The target was CDP-diacylglycerol--glycerol-3-phosphate 3-phosphatidyltransferase from Neoptera.

Target sequence: MGGADNRKCANADTMIFPLVEMGELGLHQDSEVTRHLLESAQDGSTVHLSSGYFNLTQDYIDCLLHRSSANYHILMAHPTANGFYGAKGLAGGIPAAYTLLATRFLGHIQRADQESRVFVYEFQRPGWTFHSKGLWYSPPGSMLPALTLVGSSNFGARSVSRDLETQVAILTSNPELQQNFANERDQLFSRGTLFTQNIISKPERMVPFWVHGVARLFRNYF

Starting minibinder: MINFFELFKFAFSSKNPEKRVKILKEFYSEVIKDFVKNFKNPSKEEFSEFSKRQEEKLKKVLKKLK

Predicted complex (target, then binder):
């Protein structure tokens, strides 16, 4: 725990908030903070959102489509970047179940006439499994994030541990720091391909009927 | 300057940390809401004033944590 720190980074141009998840205490960092952000974001602002599991609830979908005017870029895993890709049994249907959920979300976007404001991308990089979770908020007139949610990976280790999960929210007016966050965001999104009706119409992207059952059985899991 | 990590550590030192963490979470949510609602691209001076306002609000939150 050494005492070394850089107190200059916590000056008047930056604020850092710990966000803590501890299941034993019923703490859920979280979806409430994100929902408040989405509802409060100004017209002309931009939100980049990365989630390894496409788990937007109906409440978030409603908020994002009907109670927010920000521009949204949402990055999710391509099936081949999912940790369950190639798994045996019902678990092997999990990547396709996420595709099904994303396809339903695309339908919601289209029915709400929000295709010019809400964009969904699939992350794919050969040999990579996608688990990144992050949020980058850029104020109106800027593509540099002034608010970023960053965190440690909680994938894989959580099921056998009661370790503290941490994320931080970083609000900053520092241009160099904003640029660093933008660079990180852009590296992730550079591997994203826009998810469109043309993609889901391809034969290799057809979701087998039994996967609909997987999606229903594990609805809260996604 | 407010050390939010020390404030969070203080909340977890309680035998009833759920209440204290809920109060801090509400404060963080209000800070984020204020920021995204009211700023287009804050200058350093605007951010400093914002930070000062949040420190004033935090003093009230500290009363609830005691």

All structures and effects on binding described here were computational predictions, not measurements.

The first variant of the binder combined F8→Y, V36→Y and F39→Q. F8 had rested on target P18 and V20, V36 on target S40, A41 and Y137, and the F39 backbone had hydrogen-bonded to target Q42. Predicted affinity fell sharply, and the starting design remained the current lead. No reliable complex emerged. Tyrosine may have been too large for the valine's site, though the replacements could not be judged separately.

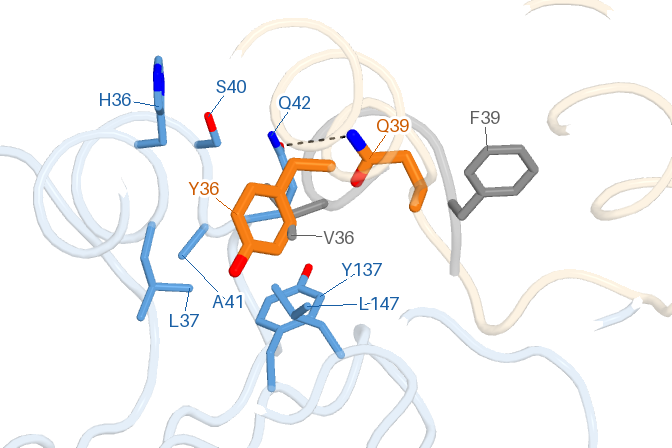
V36→Y and F39→Q near target S40, Q42 and Y137, with old side chains gray, new ones orange and target residues blue. Here and below, any dashes link polar atoms that lie close in one sampled model; some don't hold up in repeat predictions, and the text doesn't count them.

F4→Y came with S29→T. F4, in the first helix, had lain against target M15 and F17, while S29, in the second, only grazed target H36. This variant was predicted to bind better and became the current lead. Y4 kept the same partners, and T29 now leaned on target H36. Threonine's extra methyl group plausibly filled a small gap, although the tyrosine may also have contributed.

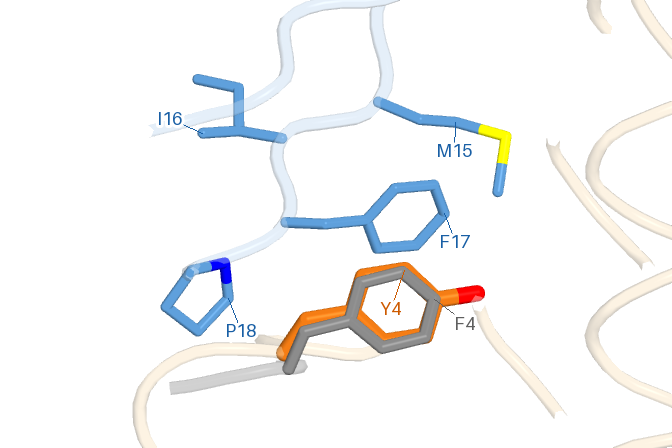
F4→Y beside target M15 and F17.

Next were E26→K, K33→E and F39→G. E26 had no lasting target contact, K33 lay against target H36 and S40, and loop residue F39 had its backbone bond to target Q42. Relative to the current lead, the modelled interaction was stronger, and all three were carried forward. E33 hydrogen-bonded to target H36, K26 stayed free, and G39 only skimmed the surface. Binder N41 gained contact with target P139, perhaps because glycine let the loop resettle.

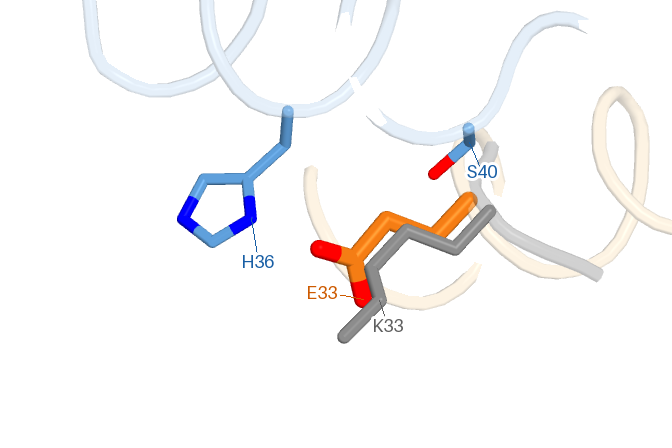
K33→E beside target H36 and S40.

K22→F, S43→E and F47→L followed. K22 had brushed target L27 and S43 target S173, whereas F47, in the third helix, covered target A12 to M15 and L171 to S173. This form performed far worse than the current lead in the prediction. F22 found no stable partner and E43 remained marginal. L47 kept most of the patch, but binder F5 lost target I16, P18 and V168. The smaller leucine may have seated the binder differently.

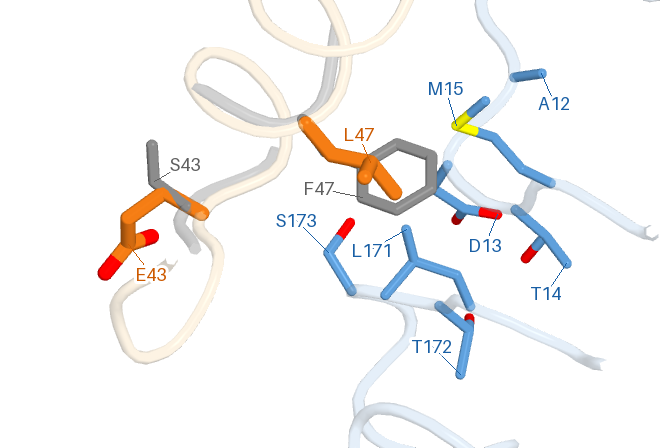
F47→L and S43→E near target M15, L171 and S173.

V36→W was paired with K52→N. V36 had nestled against target S40, A41 and Y137, and K52 had no regular partner. Predicted binding was severely impaired, and the pair was dropped. The binder had no dependable placement. Since K52 lay off the interface, crowding by the large indole at 36 was the likelier cause.

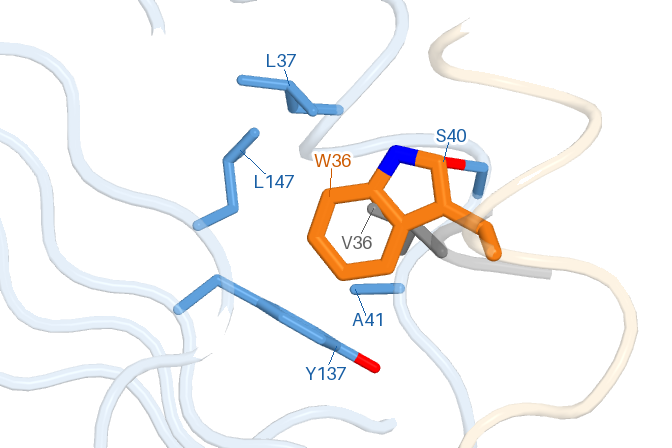
V36→W among target L37, S40, A41 and Y137.

K25→V and K52→L replaced a lysine that by then only grazed target E32 and another that was free of the target. Predicted affinity was essentially unaltered, so the current lead stayed. V25 reached target Q29 and L52 target C9, while binder Y28 lost target L19. The small gains and losses may have cancelled.

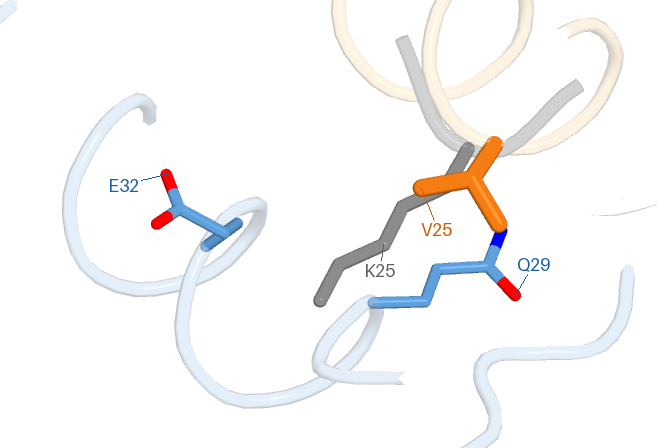
K25→V near target Q29 and E32.

F8→W and F35→V changed rings that had sat on target P18 and V20, and on target A146, L147 and L171, respectively. The variant was predicted to bind much worse and was discarded. W8 kept its partners and added a hydrogen bond to the target P18 backbone, but V35 held only target L171, and binder I32 lost target L147. Underfilling this hydrophobic patch probably outweighed the new bond.

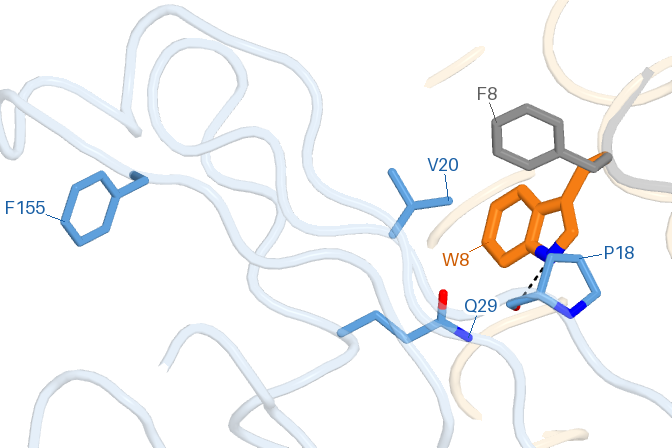
F8→W beside target P18, V20 and Q29.

The next variant carried E33→H, N41→T and S51→D. E33 had hydrogen-bonded to target H36, N41 had touched target P139 and bonded to target Q178, and S51 had brushed target M15. The modelled interaction was weaker than the current lead's. H33 bonded to target S40 instead, D51 met target M15, and T41 made only glancing contacts. Losing the asparagine's reach, or placing a charge against methionine, could have been responsible.

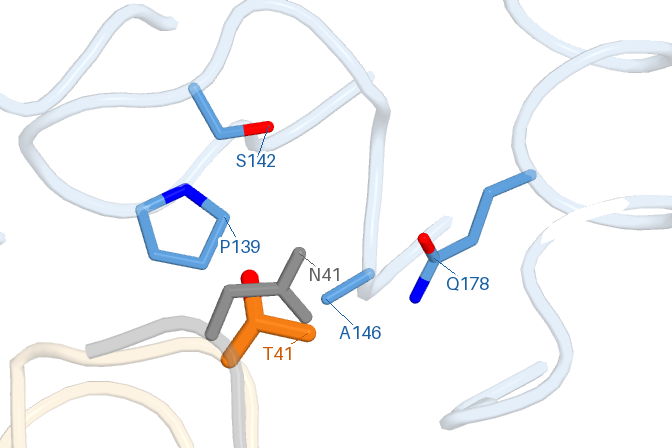
N41→T near target P139 and Q178.

K25→Q and S51→Q altered residues in faint contact with target E32 and M15, respectively. This form was predicted to outperform the current lead and took its place. Q25 hydrogen-bonded to the target backbone at P18 and V20 and lay against target Q29, to which binder T29 now bonded. Q51 settled on target M15. A glutamine amide can both donate and accept hydrogen bonds, which likely suited the exposed backbone in a way valine could not, though Q51 may have shared the credit.

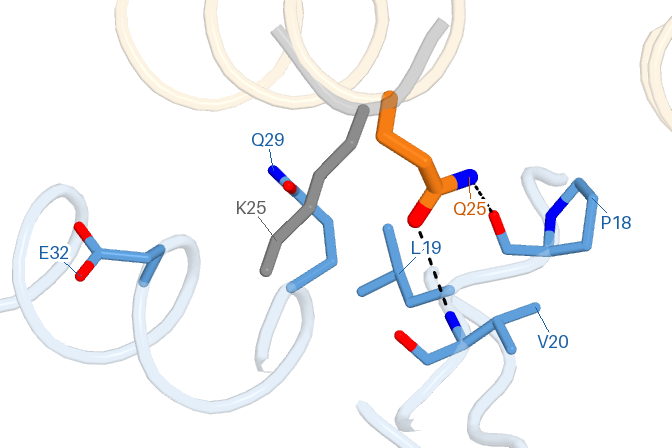
K25→Q beside target P18, V20 and Q29.

Q51→F and Q54→T replaced glutamines that both rested on target M15. Computed binding was impaired, and the glutamines stayed. Both new residues still met target M15, and F51 added target A12, but binder Q25 lost its bonds to the target P18 and V20 backbone. Extra bulk on the third helix may have shifted the binder at the expense of those bonds.

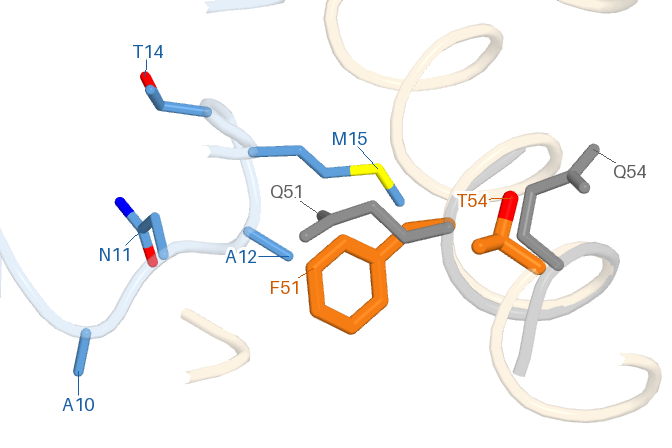
Q51→F and Q54→T near target A12 and M15.

K44→E and S48→A involved a lysine that skimmed target D13 and S173 and a serine without steady contact. Predicted affinity was about the same, and neither was adopted. E44 only brushed target S173 and A48 stayed free, so both positions seemed too peripheral to matter, even with a charge reversed.

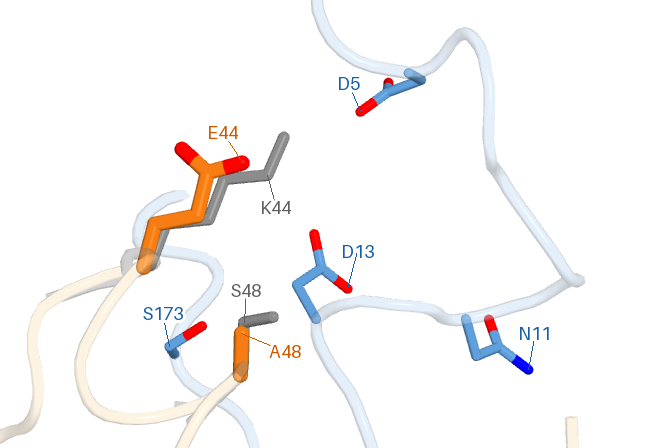
K44→E and S48→A near target D13 and S173.

E33→D and F35→W came next. E33 had bonded to target H36, and F35 had covered target A146, L147 and L171. The variant was predicted to bind worse and was set aside. The shorter D33 bonded to target S40. W35 gained a bond to the target A146 backbone but left target L147, as did binder I32. As with valine at 35, a poorer fit to that leucine was a plausible cost.

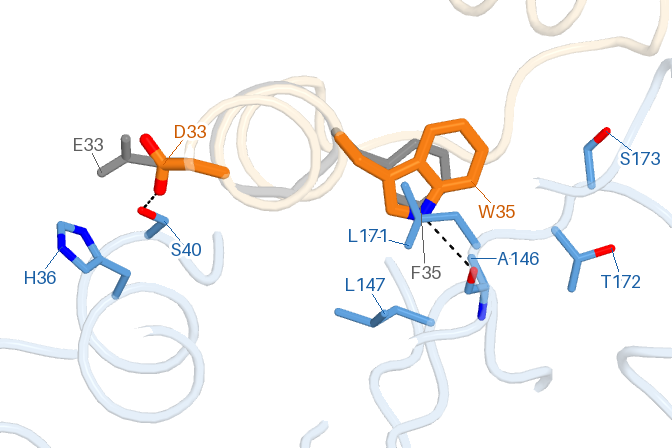
F35→W and E33→D near target H36, S40, A146 and L147.

F12→L and E33→K changed the residues that met target M22 and H36, respectively. The modelled interaction was neither stronger nor weaker, leaving the current lead in place. L12 lost its contact, and K33 lay against target H36 without a hydrogen bond. That bond therefore seemed dispensable, and the earlier gain that included K33→E may have come from its companion replacements.

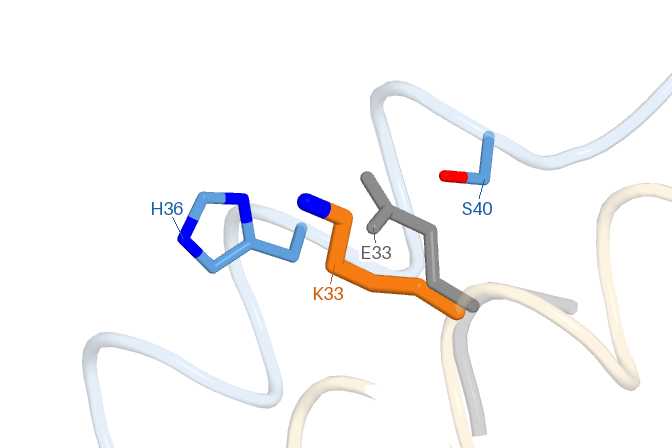
E33→K beside target H36 and S40.

F12→L was then combined with S48→A and R53→K. Of the old residues, only F12 had a steady partner, target M22. This form was computed to be on a par with the current lead and was not kept. None of the new side chains engaged the target, again suggesting that the M22 contact contributed little.

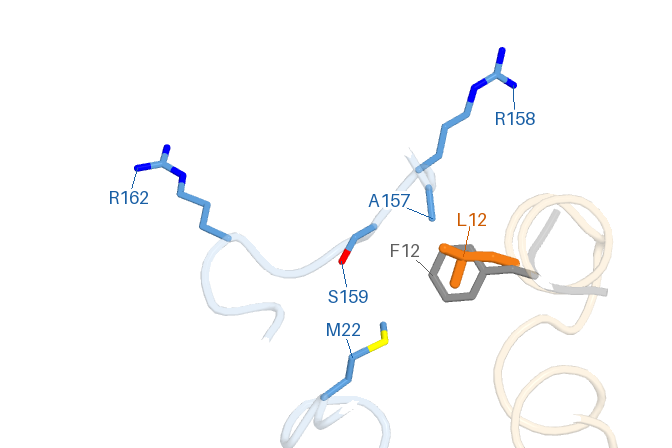
F12→L near target M22.

F35→L and V36→Y changed neighbours on the second helix, which had touched target A146, L147 and L171, and target S40, A41 and Y137, respectively. Predicted binding was greatly impaired, and the current lead stood. No trustworthy pose was found, as in every variant with an aromatic residue at 36. That pattern pointed to crowding, and left the effect of L35 unresolved.

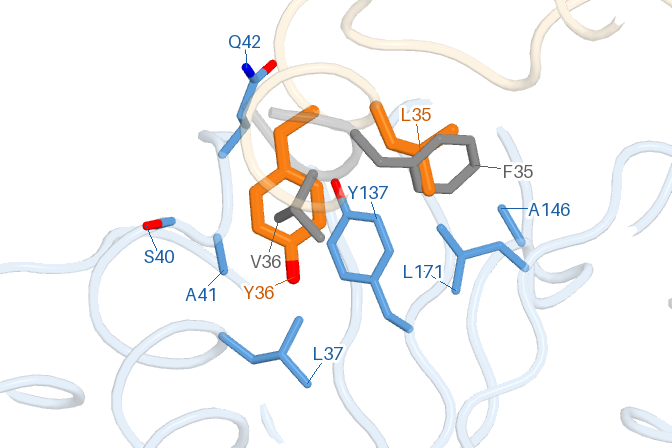
V36→Y and F35→L near target S40, Y137, A146 and L171.

F12→H, V36→I and F47→G were made together. F12 had touched target M22, V36 target S40, A41 and Y137, and F47 the target strands around M15 and L171. Predicted affinity was compromised, and the set was rejected. H12 kept target M22 and I36 reached target L37 and L147, but G47 all but left the surface, and binder Q25 lost its bonds to target P18 and V20. Removing the ring at 47 was the most likely cause.

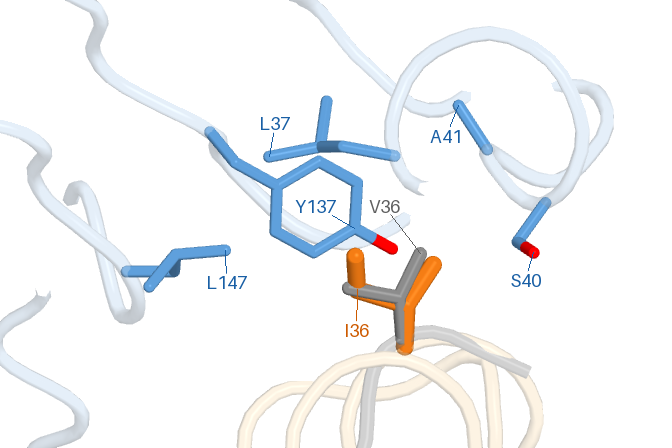
V36→I among target L37, S40, Y137 and L147.

M1→P was paired with V36→I. M1 had grazed target C9, and V36 had sat against target S40, A41 and Y137. The variant was predicted to bind about as well as the current lead, which was retained. P1 made no lasting contact, while I36 kept valine's partners and added target L37 and L147. The site apparently accepted an extra methylene, which made isoleucine an unlikely cause of the preceding loss.

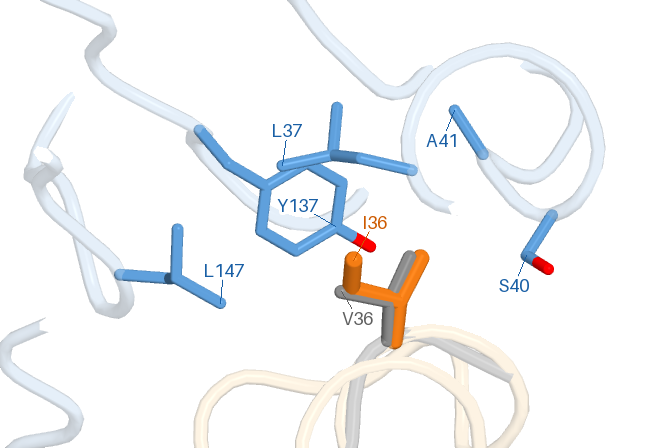
V36→I beside target L37, A41, Y137 and L147.

The best design overall carried F4→Y, K25→Q, E26→K, S29→T, K33→E, F39→G and S51→Q. It was predicted to bind far better than the starting design, with a confidently modelled interface.

Final sequence: MINYFELFKFAFSSKNPEKRVKILQKFYTEVIEDFVKNGKNPSKEEFSEFQKRQEEKLKKVLKKLK

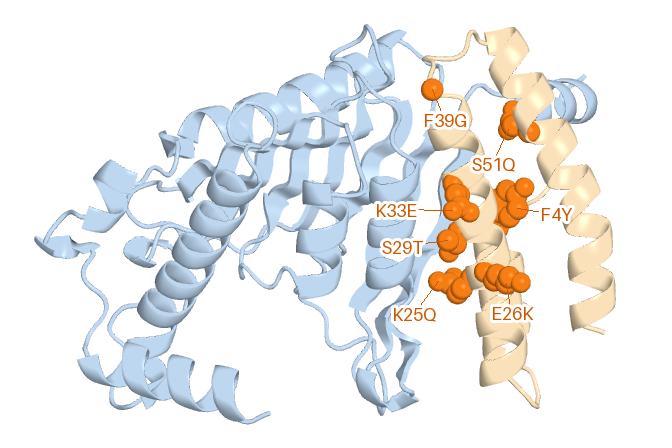
The whole final complex, with the target pale blue, the binder pale orange and side chains that differ from the start as orange spheres.

The predictions favored a largely hydrophobic interface, with binder Y4, F5, F8 and Y28 along the target strand from M15 to V20, I32 and F35 on target L147, and F47 spanning target M15 and L171. They also favored glutamine at binder position 25 facing the target backbone, threonine at 29 near target Q29 and H36, and glutamine at 51 on target M15. Position 36 suited valine or isoleucine, while 12, 44, 48, 53 and, within limits, 33 tolerated change. Most replacements were tested only in combination, but the results argued against aromatic residues at 36, resizing F35, shrinking F47, and adding contacts at the cost of the Q25 hydrogen bonds.